# Mutating a nanobody against a DUF3768 protein

The target is a DUF3768 domain-containing protein from Pontibacterium.

Target sequence: MNERTELIRKYNDSFRSRVADPIACQHLIDADLLHIHFTVGIGALTGGGPGYLEILGAVQNAEISEGNDPYGEHDFGAFEHKGAKCYWKFDYYDKLKARGSEDPADLDLTLRVLTIMLASEY

Starting nanobody, numbered sequentially along its chain: QVQLQESGGGLVQAGGSLRLSCVASGRIDSDYFMVWFRQAPGKERKFVAAIDDGGTKYAESVKGRFTISRDNAKNTVHLQMNSLKPEDTAVYYCHSVEMEWIRWYWGKGTQVTVSS

In silico complex, binder last:
């Protein structure tokens, strides 16, 4: 759509494509670019341990429905995991995680928080 | 880096109560969460209860009888188990996931035995 939205989408897609790779994901976390949050429902669903990597793989591979992406940012998606309907969602914060980012297209100003949750927790 | 130690297990009659504790040592970030799982002999490990900054969740079989709570000052999570039933007999495991990096930790477990 516009140049700013395309850049935001590009970053969201780039980050999501790396979440199931422990080395690449760690680089994003160490650079203060990404934080991953699992809800209590996801903790229950995964069975612990390696289950968290499995659900990150599902998030990485999830398709984005046009109906769930009205602004074209690729910041939200639905997927099924172990028979449960789940959502993933990016939120854009400042580096202190105190308020929303002033510019989600600027990686130096933005901490992306990827939340993975049950649909019932949305 | 993180070590989890469970305590409070034991033998109790049906209808009784036990309070499990899980103490975390090592570096703990403020945005972690804690999960209790249990494993009966010959069965798969099953979710019991979880807690994080945003709330709590319970397995249906324990709702109303078990209460999970957290003391952040002591890096400790408790599981208050009331109205215990023989089917609650299991090894109870404390589990944690470090939210900033996908690392998970397990305790060694504590045995809970409920006699009829």
């Amino acid at each position: 759509m516009n140049e700013r939205t395309e850049l935001i989408r590009k970053y969201n897609d780039s980050f999501r494509s790396r979440v199931a790779d422990p080395i690449a994901c760690q680089h994003l976390i160490d650079a203060d670019l990404l934080h991953i949050h699992f809800t209590v429902g996801i903790g229950a669903l995964t069975g612990g341990g390696p289950g968290y990597l499995e659900i990150l793989g599902a998030v990485q591979n999830a398709e984005i429905s046009e109906g769930n992406d009205p602004y074209g940012e690729h910041d939200f998606g639905a997927f099924e995991h172990k028979g449960a309907k789940c959502y993933w969602k990016f939120d854009y914060y400042d580096k202190l995680k105190a308020r929303g980012s002033e510019d989600p297209a600027d990686l130096d100003l933005t901490l992306r928080v990827l939340t993975i949750m049950l649909a019932s927790e949305y | 880096q993180v070590q989890l130690q469970e305590s409070g297990g034991g033998l109790v009659q049906a209808g009784g109560s036990l309070r499990l504790s899980c103490v975390a040592s090592g570096r703990i970030d403020s945005d972690y969460f804690m999960v209790w799982f249990r494993q009966a002999p010959g069965k798969e490990r099953k979710f019991v209860a979880a807690i994080d900054d945003g709330g709590t969740k319970y397995a249906e079989s324990v709702k109303g009888r078990f209460t999970i709570s957290r003391d952040n000052a002591k890096n400790t999570v408790h599981l208050q188990m009331n109205s215990l039933k023989p089917e609650d007999t299991a090894v109870y495991y404390c589990h944690s996931v470090e939210m900033e990096w996908i690392r998970w930790y397990w305790g060694k477990g504590t045995q809970v035995t409920v006699s009829s």

All structures and effects on binding described here are computed predictions, not measurements.

## D to G at position 31, F to S at 33, A to D at 50, W to P at 101

Q: What do these mutations across the binder's three CDR loops do?

A: Computed binding goes down. In the starting design, our baseline, binder D31 forms a salt bridge with target K97, while F33, A50 and W101 meet target residues including F38, V40 and I29, respectively. The mutant cannot be placed reliably, so blaming the lost aromatic rings is only a guess.

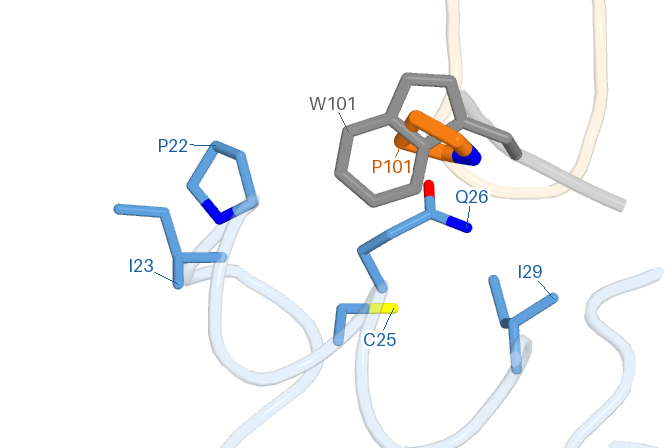
W to P at position 101 is overlaid on the baseline pose near target Q26 and I29, with the old side chain gray, the new orange and the target blue. The close-ups each come from a single predicted structure, whose polar contacts are dashed; the text goes by what most predictions agree on, which may be fewer bonds.

## A to V at position 50

Q: How does valine fare at this CDR2 position?

A: It is predicted to be damaging. Binder A50 rests against target V40, and with valine the pose becomes uncertain. A branched side chain may crowd a spot that suits a single methyl group.

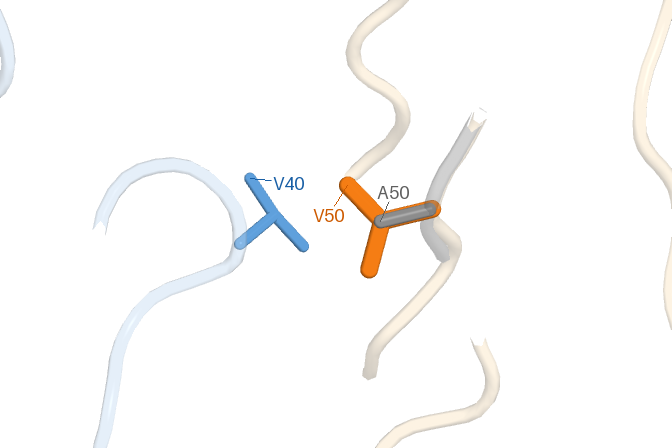
A to V at position 50 is overlaid on the baseline pose beside target V40.

## A to K at position 50, E to G at 100, I to V at 102

Q: What about lysine there, with two smaller CDR3 residues?

A: Predicted affinity is lower. In the baseline, I102 lies against target F38 and L56, while E100 grazes target I29. No dependable pose emerges, but crowding at 50 or reduced hydrophobic surface at 102 could contribute.

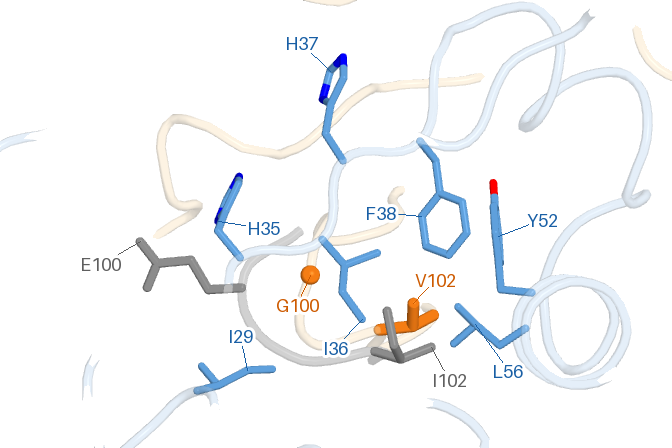
I to V at position 102 and E to G at 100 are overlaid on the baseline pose near target I29, F38 and L56.

## F to W at position 33, G to L at 55, I to A at 102

Q: What if CDR1 and CDR2 gain bulk while CDR3 sheds some?

A: The combination is predicted to impair binding. Binder F33 and I102 originally share target F38, and G55 skims target V40. Resizing both partners of that ring may spoil the fit, though the mutant's placement is unresolved.

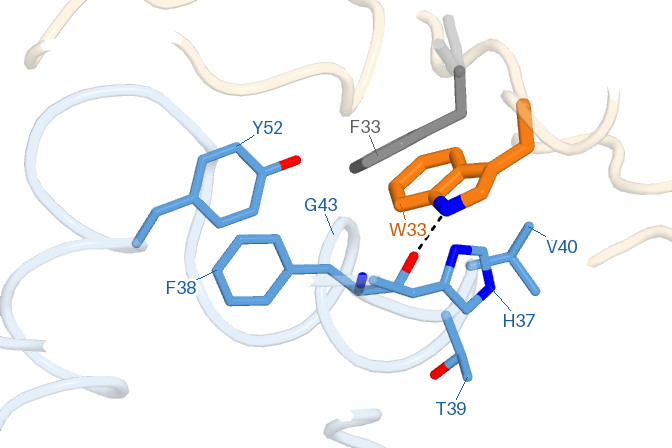
F to W at position 33 appears with target F38, G43 and Y52.

## F to E at position 33, A to L at 50, T to S at 56, V to P at 97

Q: How does a set including a new charge and a proline behave?

A: It is predicted to be harmful. Binder F33 and V97 both contact target Y52 in the baseline, and T56 brushes target V40. Glutamate may suit this nonpolar patch poorly and proline may distort CDR3, but there is no trustworthy pose to check.

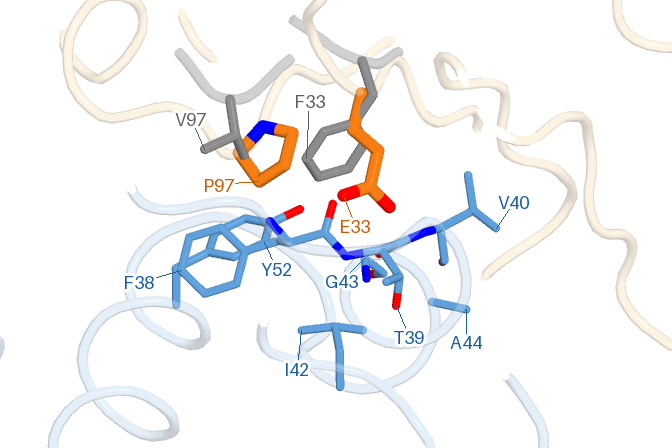
F to E at position 33 and V to P at 97 are overlaid on the baseline pose near target F38 and Y52.

## V to D at position 97

Q: What does aspartate alone do in CDR3?

A: Computed binding falls. Binder V97 leans on target Y52, whereas the mutant finds no convincing pose. Stripping water from a charge beside an aromatic ring is probably costly.

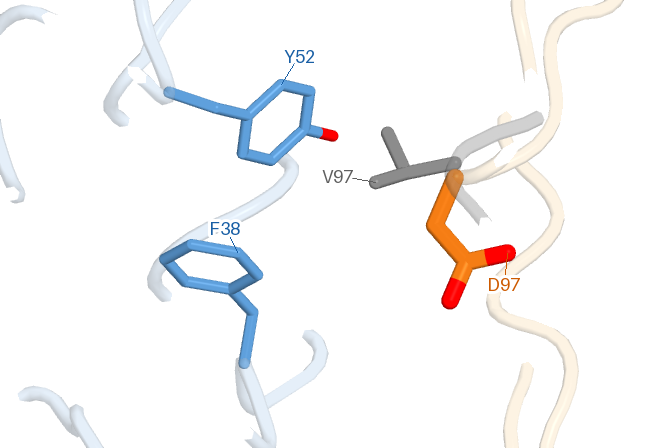
V to D at position 97 is overlaid on the baseline pose by target F38 and Y52.

## K to V at position 57, H to E at 95

Q: What follows when CDR2 loses a charge and CDR3 gains one?

A: The pair is predicted to be damaging, so the starting design remains the baseline. Binder K57 runs along target V40, G41 and A44, and H95 hydrogen-bonds to the backbone of target G49. With the new contacts uncertain, either mutation could be responsible.

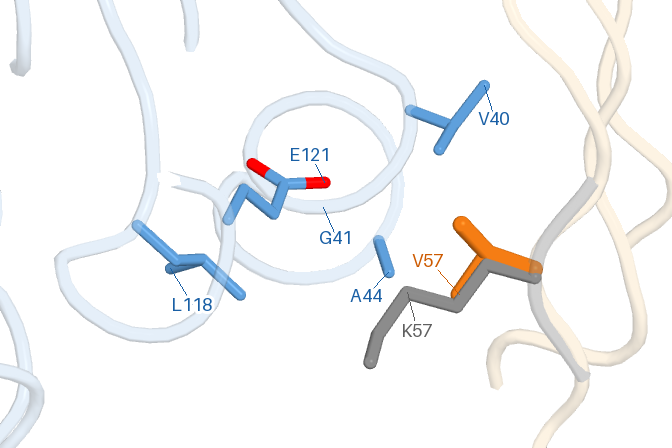
K to V at position 57 is overlaid on the baseline pose near target V40, G41 and A44.

## K to L at position 57, E to N at 100

Q: What if both charged residues become neutral?

A: Predicted affinity is higher, and this mutant becomes the baseline. Binder L57 keeps only target V40, a natural hydrophobic partner, while N100 settles against target H35. Elsewhere, binder W106 gains a hydrogen bond to the target's G49 backbone, and W101 leaves target P22 and C25. Neither mutation can be credited alone.

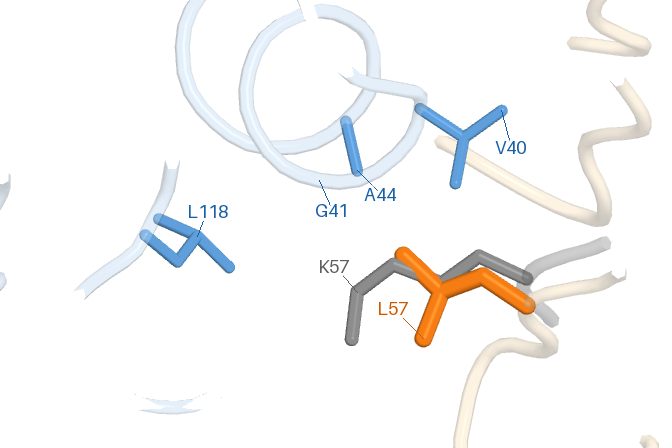
K to L at position 57 appears with target V40, G41 and A44.

## G to A at position 55

Q: Does one methyl group in CDR2 matter?

A: It is predicted to be helpful and is carried forward. Glycine has no steady contact, and alanine only grazes target V40. So faint a contact explains little, though alanine may stiffen the loop.

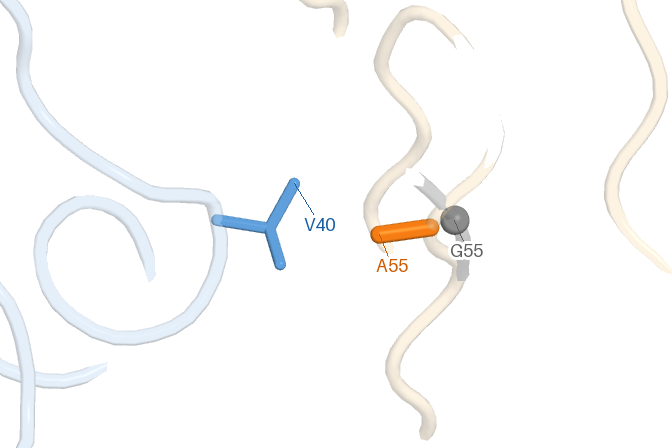
G to A at position 55 appears beside target V40.

## F to Y at position 33, V to F at 97, M to S at 99

Q: How do two larger side chains and a smaller one fare?

A: Computed binding goes down. Binder Y33 adds a hydrogen bond to target Y52, and F97 reaches target F38. However, S99 gives up methionine's contact with target H37, and N100 loses target H35. The losses may outweigh the gains, or the rings may fit with strain.

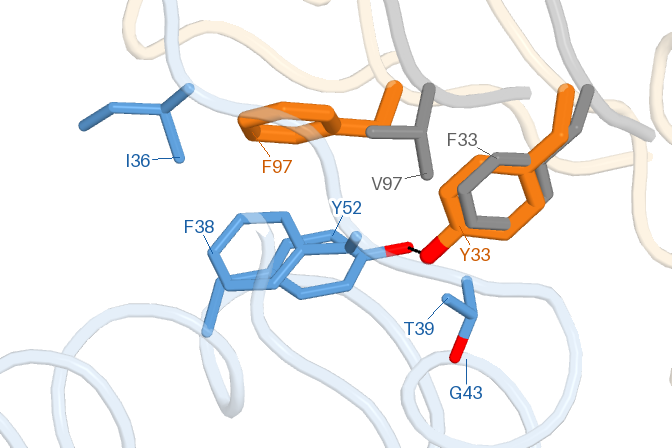
F to Y at position 33 and V to F at 97 appear with target F38 and Y52.

## D to N at position 29, F to L at 33, G to R at 54

Q: What comes of these mutations in CDR1 and CDR2?

A: They are predicted to improve binding, and all join the baseline. Binder L33 keeps target F38 and trades G43 for T39 and V40. Binder N29 makes no lasting contact, and R54 just brushes target H37. Leucine may match this hydrophobic stretch better, but its effect is not isolated.

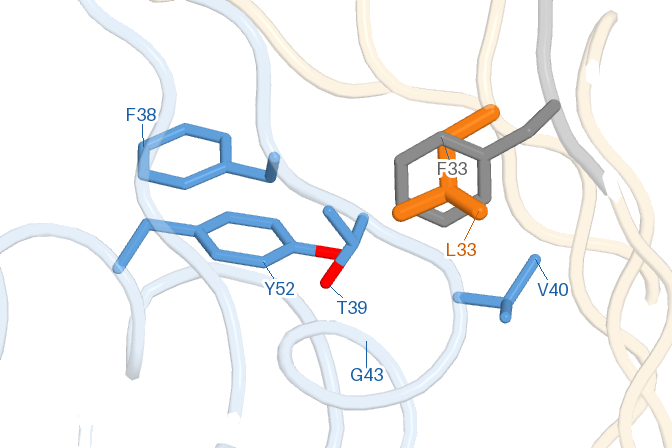
F to L at position 33 appears with target F38, T39 and V40.

## I to L at position 28, D to Y at 31, E to R at 98, M to D at 99

Q: What happens when charges are rearranged across CDR1 and CDR3?

A: The set is predicted to be advantageous and is kept. Binder position 31 loses its salt bridge to target K97, position 99 loses its backbone hydrogen bond to target I36, and positions 28 and 98 still lack steady contacts. Yet the unmutated binder Y32 now lies against target H37 and F38, hydrogen-bonding to the latter's backbone. The benefit may therefore be indirect, through repositioning CDR1.

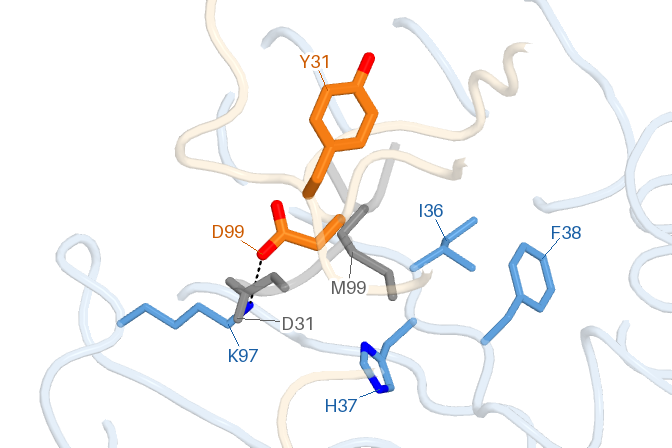
M to D at position 99 and D to Y at 31 appear with target I36, H37, F38 and K97.

## I to F at position 51, T to E at 56, N to S at 100

Q: How does the binder respond to these CDR2 and CDR3 mutations?

A: They are predicted to be tolerated, with no clear gain, so the baseline stands. Binder position 51 still skims target V40, E56 drifts out of contact, and S100 sits more firmly on target H35. These positions seem peripheral, although opposing effects could cancel.

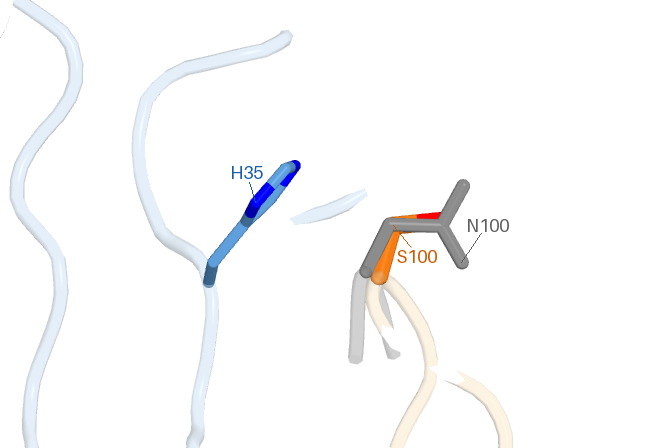
N to S at position 100 appears beside target H35.

## W to M at position 104

Q: What does methionine do in place of this CDR3 tryptophan?

A: Predicted affinity is far lower. Binder W104 spans target G49, P50, Y52 and L53, while methionine reaches only G49 and Y52. Binder H95 also loses its hydrogen bond to target G49. Despite new contacts elsewhere in CDR3, the broad ring appears necessary to brace this region.

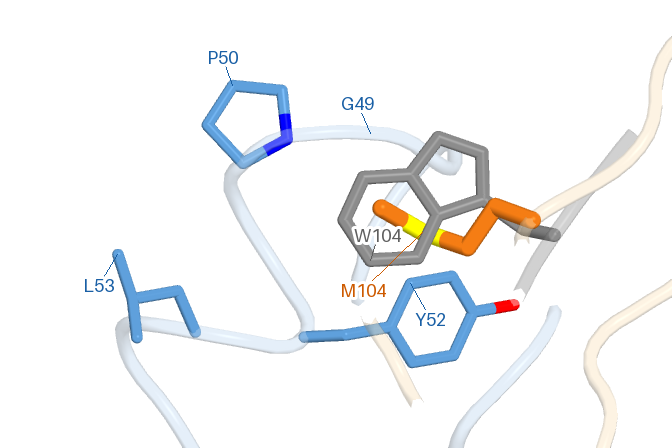
W to M at position 104 appears with target G49, P50, Y52 and L53.

## H to L at position 95

Q: And leucine in place of this CDR3 histidine?

A: Computed binding drops sharply. Binder H95 rests on target G48 and hydrogen-bonds to target Y52 and the G49 backbone. Leucine's side chain can make neither bond, and the binder adopts a different pose, with L95 against target P22 and I23. Those bonds likely help set its orientation.

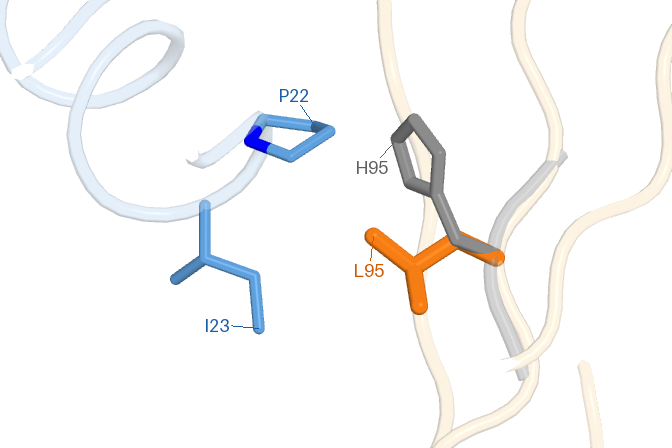
H to L at position 95 appears near target P22 and I23, with the old binder overlaid on the new pose.

## A to W at position 50, L to R at 57, D to N at 99

Q: What do larger CDR2 residues and a neutral position 99 bring?

A: The mutant is predicted to be very harmful to binding. Binder A50 and L57 both contact target V40 in the baseline, while D99 only grazes target H35 and I36. Crowding around V40 is plausible, but the mutant has no reliable placement.

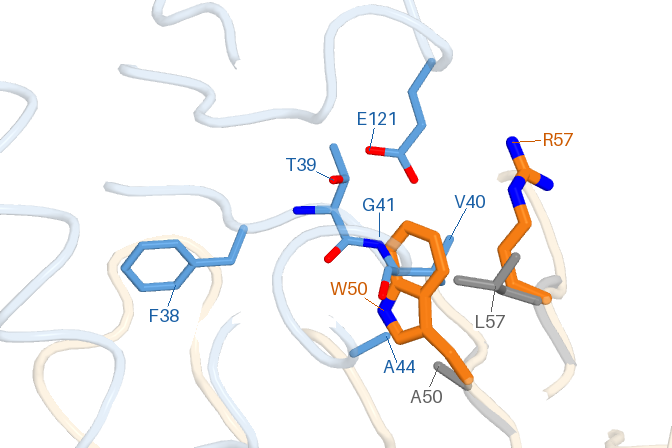
L to R at position 57 and A to W at 50 are overlaid on the baseline pose around target V40.

## Y to F at position 32, H to Q at 95, R to Y at 103

Q: What if polar groups change in CDR1 and CDR3?

A: Predicted affinity is much lower. Binder Y32 hydrogen-bonds to the backbone of target I36 and F38, whereas F32, lacking the hydroxyl, holds no steady contact. Binder Q95 loses histidine's hydrogen bonds, and Y103 merely brushes target Q26. Losing both polar anchors probably explains the drop.

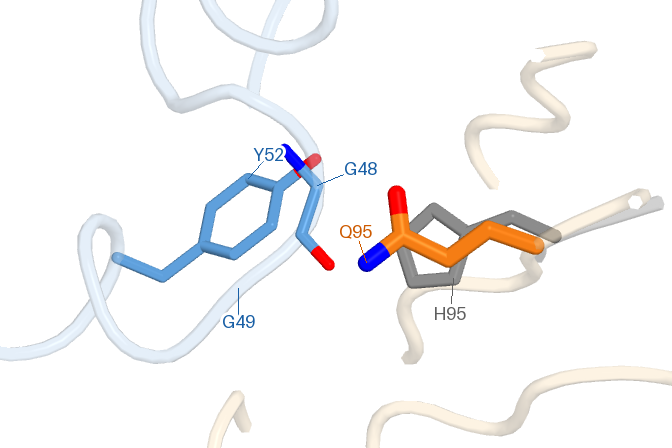
H to Q at position 95 appears with target G48, G49 and Y52.

## Y to G at position 32, A to V at 50

Q: How does glycine in CDR1 combine with valine in CDR2?

A: Together they are predicted to impair binding. Binder G32 loses tyrosine's hold on target I36, H37 and F38, and H95 loses its bond to target Y52. Binder V50 still contacts target V40, but valine alone is unfavorable in the starting design, so both mutations may contribute.

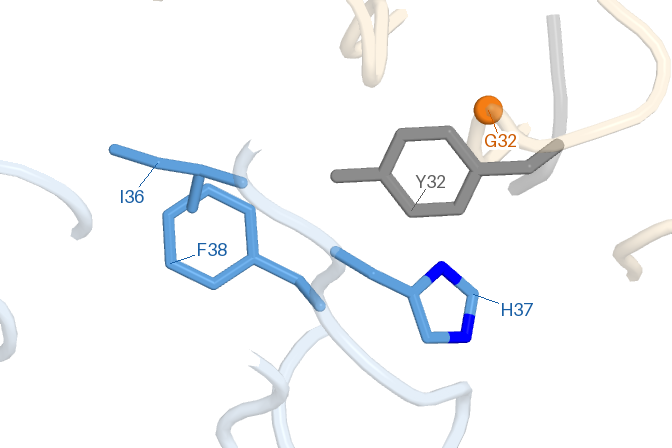
Y to G at position 32 appears with target I36, H37 and F38.

## What the predictions favor

The best design is the baseline reached with the mutations at positions 28, 31, 98 and 99. It carries L28, N29, Y31, L33, R54, A55, L57, R98, D99 and N100, has a confidently modelled interface, and shows far better computed binding than the start.

Final sequence: QVQLQESGGGLVQAGGSLRLSCVASGRLNSYYLMVWFRQAPGKERKFVAAIDDRATLYAESVKGRFTISRDNAKNTVHLQMNSLKPEDTAVYYCHSVRDNWIRWYWGKGTQVTVSS

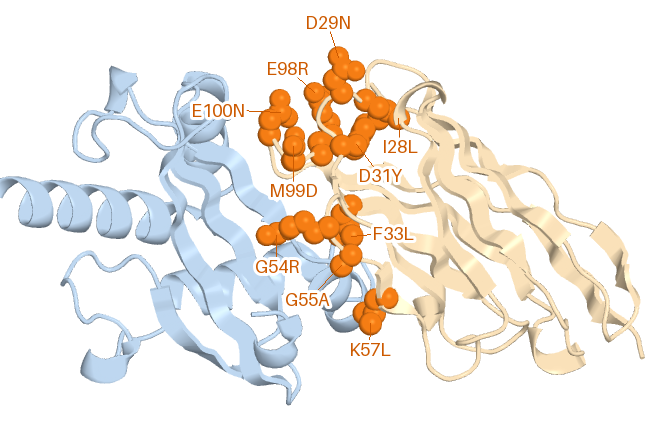
The final complex shows the target pale blue, the binder pale orange and the mutated side chains as orange spheres.

The predictions favor histidine at binder position 95, hydrogen-bonding to target G49 and Y52, and a broad tryptophan at 104, covering target P50 and its neighbors. Single mutations support both. They also favor tyrosine at 32, bonded to the target backbone, although that evidence comes from combined mutations.

Around target F38, V40 and Y52, the preferred binder residues are nonpolar and modest in size: L33, A50, A55, L57 and V97. The binder's framework aromatics F37, F47 and W106 cover target A44 and the glycine-rich loop after it, though no mutant tests them.

The predictions argue against enlarging position 50, putting aspartate at 97, shrinking 104, or removing the hydrogen-bonding groups at 32 and 95.